Biochemist: The target is a bacterial chemotaxis phosphatase CheX-like domain-containing protein: MANTKKIQELLMNSIFEVFEKMFFVFLEPFDEDIQYDMVTSIKFSGPIKGEIKTYLSRGVASLMVQNMLGLAPKDITDKTLEDCAKEALNMIAGSFLNKLDSAQVFDLSIPEYEGKTGKFNEDKDSNAILNLTFDSDDQYLGISMNLETEQK

The starting design is a 90-residue minibinder: SEEFIELRIAYLLSRASSAQDTLRRPQTQEEYESGLRGARRALKIVGEVELEASPEHAPELAQLRAILEDAAERLGKLAAKAKRENARRQ

Predicted starting complex, target first:
């Protein structure tokens, strides 16, 4: 029996830990639909299976790159944004699974990236158990999590 | 909306838990400063939710405010202490 409120708390803690400590981006809850430019996903398996997706505005991703790598905006490439988005999601997933159950072994997929513009509420996974949106100075982040059943 | 109020309360619980985790053991100056910023941002959100939420949430919000105010004070003192100790190594 999964406690959705506890899972939400752990995922939020992992999101904030990665964004604040690694990228110096401070997030606040947001309740409007967001426009995004980048989608990254990662799957995990073990005692439970699931998928986490991040939906980033280009502005958030650019801030992440500038803060982590010290690059000027003019020097940021699409490849740099993609690599940073993948790394961020990998760190979030690793942190989340460790907080969820540090004694259990989970396998993480390689992050998959899609440079895709859209709106979070229109495009989010209908099967997701969590759909969270945040902003930082009018730059946006959406996160969704799906827990997949192991039934055949 | 009640759904957004509940999301912000979940956010505040997460921030309070994170701040208390930071206080449980020795940390670096940077870690204390990061925790302090998080607690201060959370206190701003507490104030906003207090104005919008129905009275049934008041006890929980008061508890969260107390936890976050205590955490911000302690984190600020630890950050300042760590900063002074780092400066003495120069």
């Amino acid at each position: 029996m999964a406690n959705t409120k506890k899972i939400q708390e752990l995922l939020m803690n992992s999101i904030f830990e990665v964004f604040e400590k690694m990228f110096f981006v401070f997030l606040e809850p947001f309740d409007e639909d967001i426009q995004y430019d980048m989608v990254t996903s990662i799957k995990f398996s073990g005692p439970i299976k699931g998928e986490i997706k991040t939906y980033l505005s280009r502005g958030v991703a650019s801030l992440m790159v500038q803060n982590m790598l010290g690059l000027a905006p003019k020097d940021i490439t699409d490849k740099t944004l993609e690599d940073c988005a993948k790394e961020a999601l990998n760190m979030i997933a690793g942190s989340f699974l460790n907080k969820l159950d540090s004694a259990q072994v989970f396998d993480l997929s390689i992050p998959e990236y899609e440079g895709k513009t859209g709106k979070f509420n229109e495009d989010k996974d209908s099967n997701a158990i969590l759909n969270l949106t945040f902003d930082s100075d009018d730059q946006y982040l959406g996160i969704s999590m799906n827990l997949e059943t192991e039934q055949k | 909306s009640e759904e957004f109020i509940e999301l912000r309360i979940a956010y505040l619980l997460s921030r309070a838990s994170s701040a208390q985790d930071t206080l449980r053991r020795p940390q670096t100056q940077e870690e204390y400063e990061s925790g302090l910023r998080g607690a201060r941002r959370a206190l701003k959100i507490v104030g906003e939710v207090e104005l919008e939420a129905s009275p049934e949430h008041a006890p929980e919000l008061a508890q969260l405010r107390a936890i976050l105010e205590d955490a911000a004070e302690r984190l600020g003192k630890l950050a300042a202490k760590a900063k002074r100790e780092n400066a003495r190594r120069q």

Where do they meet?

Structural biologist: The target offers helical residues, including M12, F16 and E20, and a loop stretch from F24 to D31. The binder faces them with helix 1, carrying F4, Y11 and R15, and helix 2, carrying R37, R41 and K44. Every structure and change in binding here is predicted, not measured.

Biochemist: Call the best design so far the reference. Is E30->R beneficial, detrimental or neutral?

Structural biologist: Beneficial, by prediction, and it enters the reference. On helix 2, glutamate grazes target F24, while arginine also brushes K21 and M22. Binder R41 gains a salt bridge to target D137, which may matter more than those light touches.

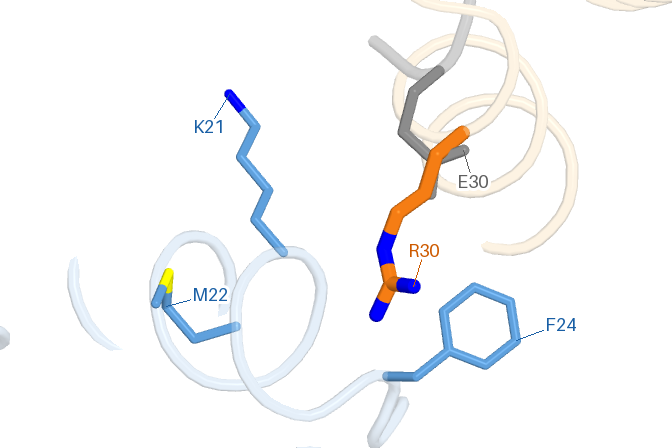
E30->R, with the old side chain gray, the new one orange, and target K21, M22 and F24 blue. The close-ups each come from a single predicted structure, whose polar contacts are dashed; the discussion ignores those that don't recur across predictions.

Biochemist: Were the binder to carry A10->I, how would it fare?

Structural biologist: Likely on par with the reference, so alanine stays. On helix 1, it scarcely reaches target Q8 and M12. Isoleucine rests against both, plus K5 and E9, and binder L7 meets target M12. The contacts don't explain why this brings no advantage.

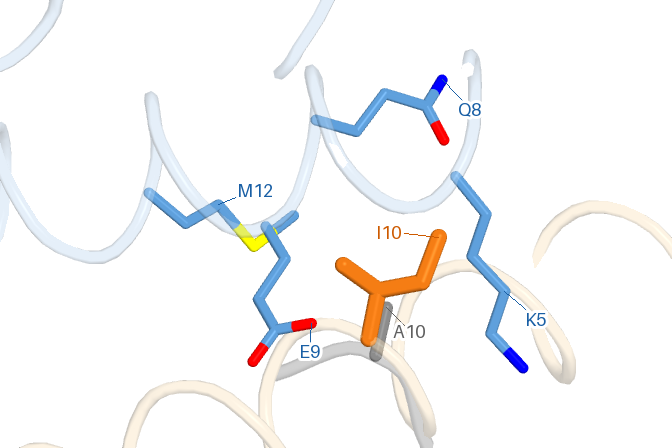
A10->I beside target K5, Q8, E9 and M12.

Biochemist: Does binding survive F4->N intact?

Structural biologist: No, predicted binding weakens sharply. The phenylalanine lies against P29, F30 and D31 of the target loop, and with asparagine the binder cannot be placed reliably. Presumably a short polar side chain, unaided, cannot replace that broad ring.

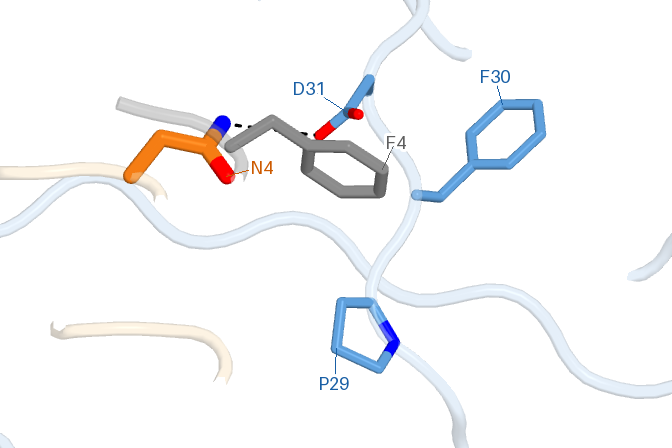
F4->N beside target P29, F30 and D31.

Biochemist: Briefly, R30->W + I45->H and binding?

Structural biologist: The pair impairs it in the model. Tryptophan settles on target F24, which arginine only skims, and binder position 45 grazes target E28 either way. Binder L7 gains target M12, but binder R15 leaves target F16, and binder K44 loses its salt bridge to target E28. Neither substitution can be blamed alone.

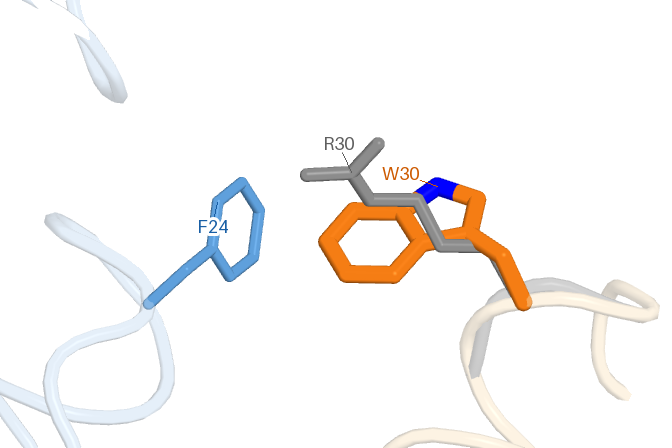
R30->W beside target F24, with the old binder laid onto the new pose.

Biochemist: Should we consider R15->L a downgrade?

Structural biologist: Yes, a large predicted downgrade. Arginine lies against target F16 and forms a salt bridge with E20, whereas leucine leaves no dependable bound structure. This reference may rely on that charge pair, or tolerate a greasy group poorly beside the acid.

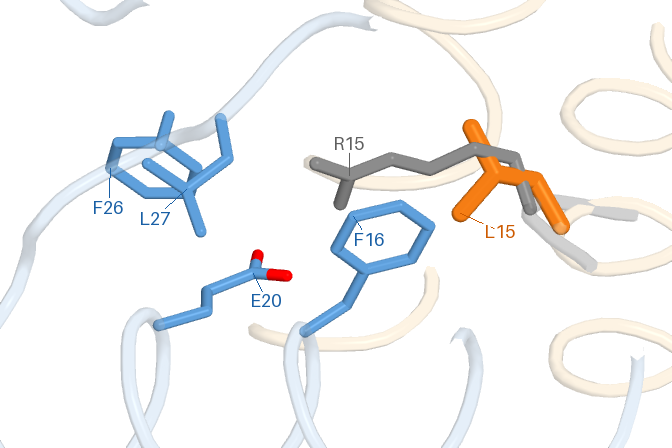
R15->L beside target F16, E20, F26 and L27.

Biochemist: Which label suits S18->I + R37->E: beneficial, detrimental or neutral?

Structural biologist: Beneficial, as computed, and both carry forward. Serine 18 has no lasting partner, while isoleucine reaches target F16 and E17. Binder position 37 rests on target F26 with either charge. Binder Y11 also gains target L27, and binder S34 meets target F24 and hydrogen-bonds to the E20 backbone. Covering target F16 with a hydrophobic side chain plausibly helps, but this trial doesn't separate the substitutions.

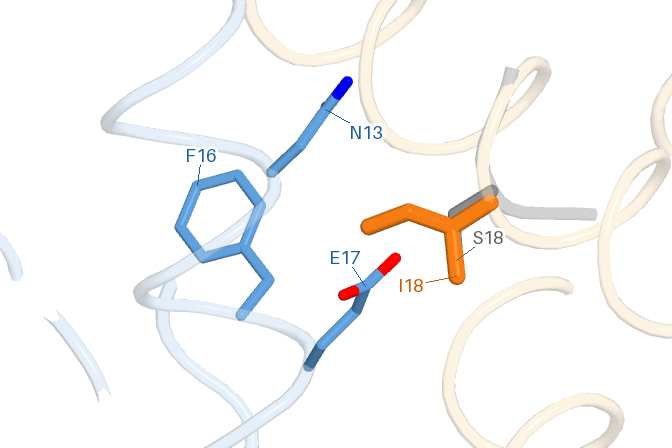
S18->I beside target N13, F16 and E17.

Biochemist: How would F4->N fare against this reference?

Structural biologist: Likely worse. This time asparagine is modelled hydrogen-bonding to target D31, but the ring's packing across P29, F30 and D31 is gone, and binder L7 also loses target P29. The hydrogen bond apparently falls short of repaying that.

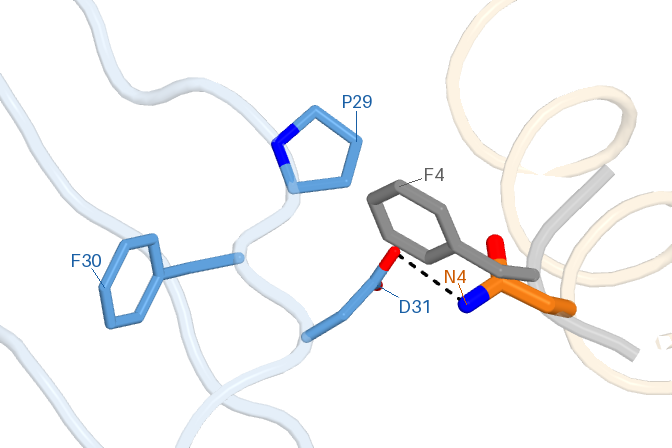
F4->N with target P29, F30 and D31.

Biochemist: Does binding come through K44->Y intact?

Structural biologist: Yes, it is predicted to hold, and the reference keeps lysine. Its salt bridge to target E28 disappears, and tyrosine finds no regular partner. That bridge seems dispensable, as charge pairs often are when water competes for them.

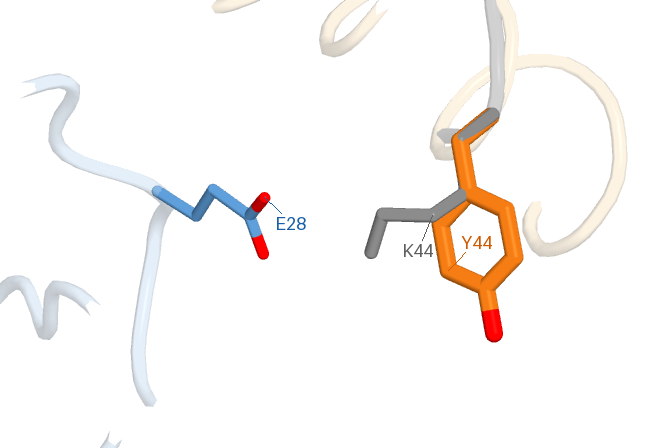
K44->Y beside target E28.

Biochemist: In short, what does R30->L do to binding?

Structural biologist: It has no clear computed effect, so arginine stays. Arginine only brushes target K21, M22, F24 and N67, and leucine engages nothing consistently. Binder R15 regains target F16, while binder S34 loses its bond to the target E20 backbone and binder I45 leaves target E28. These shifts may roughly cancel.

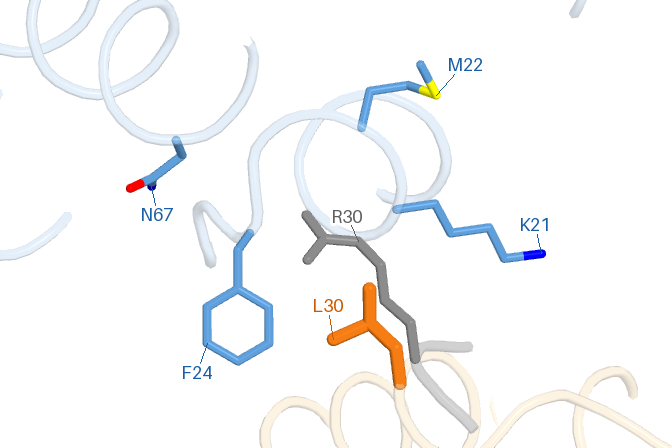
R30->L beside target K21, M22, F24 and N67.

Biochemist: Is A10->I a downgrade from the present reference?

Structural biologist: No, a predicted upgrade, and it is kept. Isoleucine again turns light contact into packing along target K5, Q8, E9 and M12. Binder S14 gains a hydrogen bond to the target N13 backbone and binder R15 meets target F16, though binder L7, Y11 and I45 lose some packing. The same substitution was neutral earlier, so its value seems to depend on the surrounding interface.

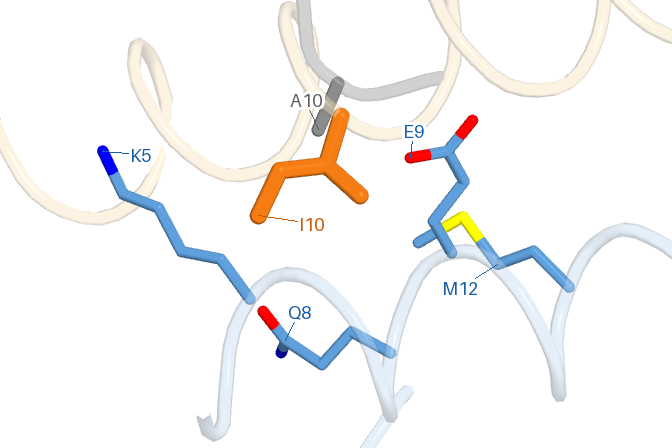
A10->I with target K5, Q8, E9 and M12.

Biochemist: Would you call I18->W beneficial, detrimental or neutral?

Structural biologist: Detrimental, in the prediction. Isoleucine sits against target N13, F16 and E17; tryptophan keeps F16 but trades the others for K21. Binder S14 loses a hydrogen bond to target N13, although binder R30 gains backbone bonds to target K21 and M22. The indole may be too bulky for isoleucine's niche.

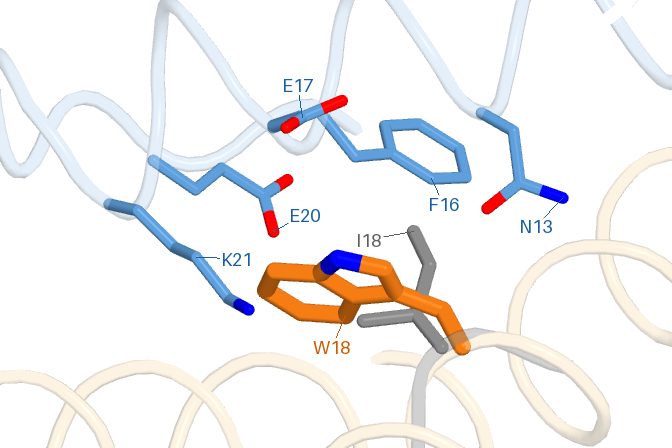
I18->W beside target N13, F16, E17, E20 and K21.

Biochemist: If the binder carried R8->H, how would it compare?

Structural biologist: Likely worse than the reference. Both side chains lie on target P29. Elsewhere, binder I10, R15 and K44 lose target M12, F16 and E28 respectively, while binder Y11 gains target L27. The local contact doesn't explain the decline, so the cost may be indirect.

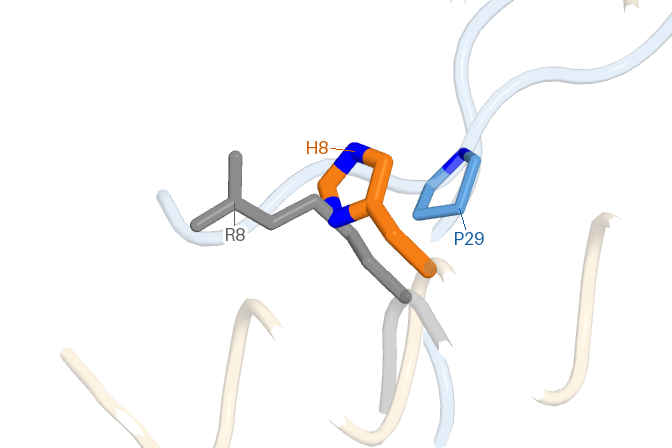
R8->H beside target P29.

Biochemist: Does binding withstand F4->Q + S34->T?

Structural biologist: Yes, it is modelled as intact, and the reference is unchanged. Glutamine keeps only target D31 among the ring's partners, threonine exchanges target F24 for E20 and F26, and binder R8 gains a salt bridge to target D31. Those gains may offset the missing ring, but neither substitution is tested alone.

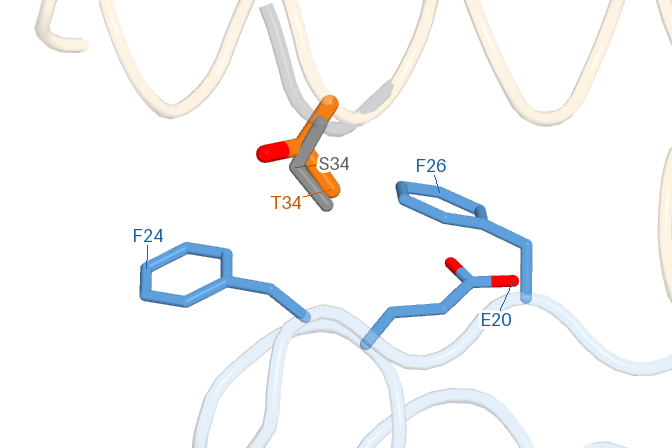
S34->T beside target E20, F24 and F26.

Biochemist: Briefly, I18->R and binding?

Structural biologist: It impairs predicted binding. Arginine retains target F16 and E17 and adds a salt bridge to E20, but leaves N13. Binder S14 loses its bond to that residue's backbone, and binder I10 loses target Q8. Together with tryptophan, this suggests that a compact fit matters more here than reach or charge.

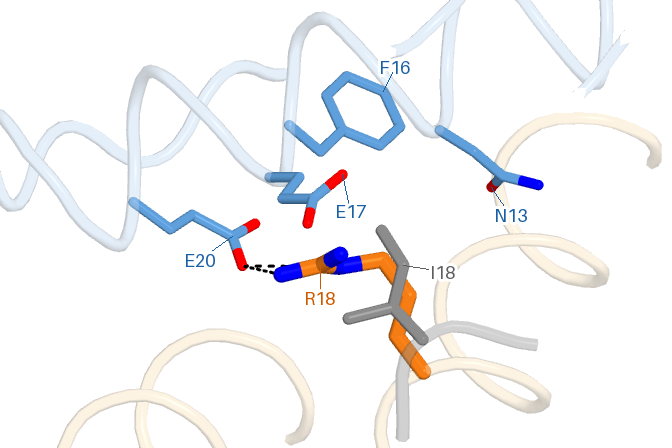
I18->R beside target N13, F16, E17 and E20.

Biochemist: Should R8->Y + R30->K count as a downgrade?

Structural biologist: Yes, a computed downgrade. Tyrosine still lies on target P29, while lysine gives up arginine's glancing contacts. Binder F4 loses target P29, binder R15 its bond to the target L27 backbone, and binder K44 its bridge to target E28, which binder I45 now touches. Both replacements of binder R8 accompany a decline, though here the blame cannot be assigned.

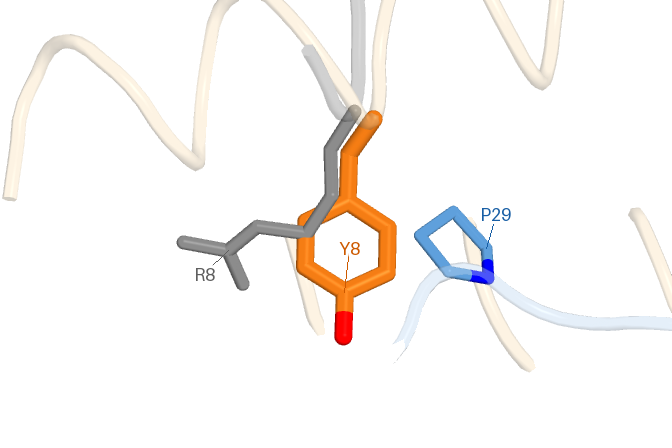
R8->Y beside target P29.

Biochemist: Choose a label for Y11->L: beneficial, detrimental or neutral.

Structural biologist: Beneficial, by prediction, and it joins the reference. Leucine preserves the packing on target F16, E28 and P29 without tyrosine's hydrogen bond to the L27 backbone. Binder L7 gains target Q8, P29 and L132, although binder I10 loses target K5 and Q8, and binder S14 its backbone bond. The smaller side chain may let helix 1 settle more favorably.

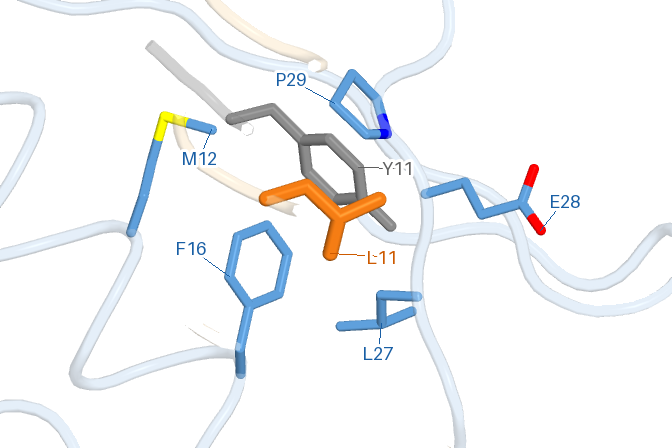
Y11->L beside target M12, F16, L27, E28 and P29.

Biochemist: Were the binder to carry L13->R + R15->S, how would it fare?

Structural biologist: Likely better than the reference, and both are kept. Leucine 13 has no stable partner, whereas arginine forms a salt bridge with target E9. Serine 15 just skims target E20, giving up arginine's contacts with F26 and the L27 backbone. Binder I18 and R30 gain target F16 and F24 respectively, while binder S34 and E37 shed contacts. Binder R15 already lacks its bridge to target E20 in this reference, which may make it easier to replace. The credit belongs to the pair.

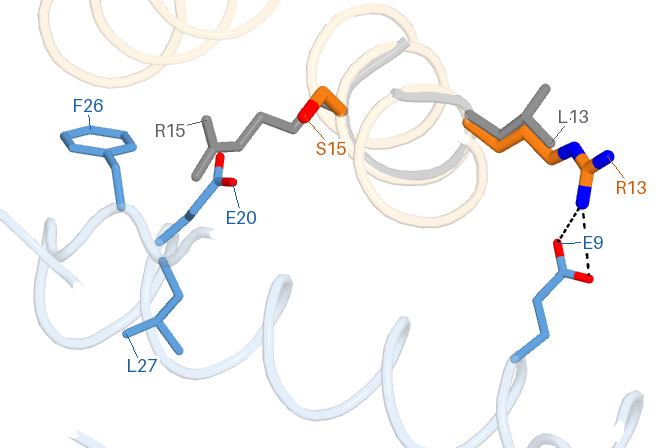
L13->R + R15->S beside target E9, E20, F26 and L27.

Biochemist: Does binding survive I10->Y intact?

Structural biologist: No, it is expected to weaken greatly. Isoleucine nestles against target E9 and M12, and tyrosine yields no trustworthy placement. The long, rigid ring probably overfills the space against the target helix.

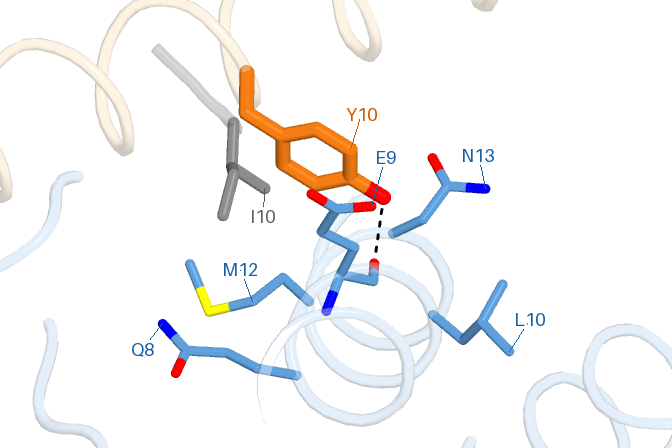
I10->Y beside target Q8, E9, L10, M12 and N13.

Biochemist: Which design comes out best overall?

Structural biologist: The one with A10->I + Y11->L + L13->R + R15->S + S18->I + E30->R + R37->E. It is predicted to bind far better than the start, with a confidently modelled interface. Its sequence is: SEEFIELRIILLRSSASIAQDTLRRPQTQREYESGLEGARRALKIVGEVELEASPEHAPELAQLRAILEDAAERLGKLAAKAKRENARRQ

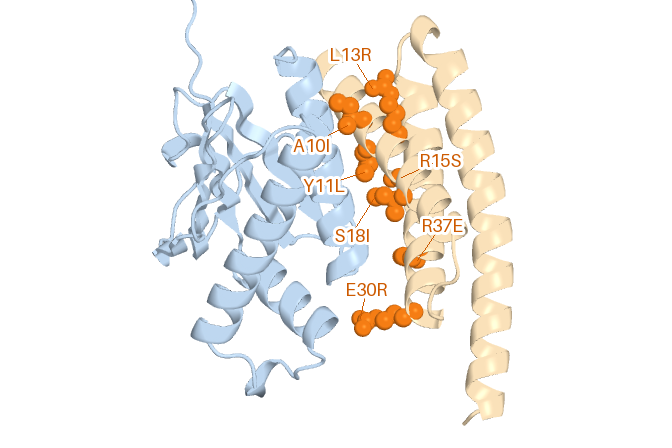
The whole final complex, with the target pale blue, the binder pale orange and side chains that differ from the start as orange spheres.

Biochemist: So what does this target want from a binder?

Structural biologist: The predictions favor a hydrophobic face on helix 1. Binder F4 covers target P29, F30 and D31, with binder L7 and R8 also on that proline. Medium-sized aliphatic side chains suit binder positions 10, 11 and 18, over target M12 and F16. Around them, binder E6, R13 and D21 pair with target K5, E9 and K21 respectively. On helix 2, binder R30 and S34 meet target F24, and binder E37 and R41 meet target F26, with R41 also bridging to target D137. Binder position 44 can do without its salt bridge.

On the binder, the predictions disfavor asparagine at 4, histidine and possibly tyrosine at 8, tyrosine at 10, and tryptophan or arginine at 18. Position 15 appears to depend on context: leucine fares badly where arginine bridges to target E20, while serine is accepted alongside binder R13.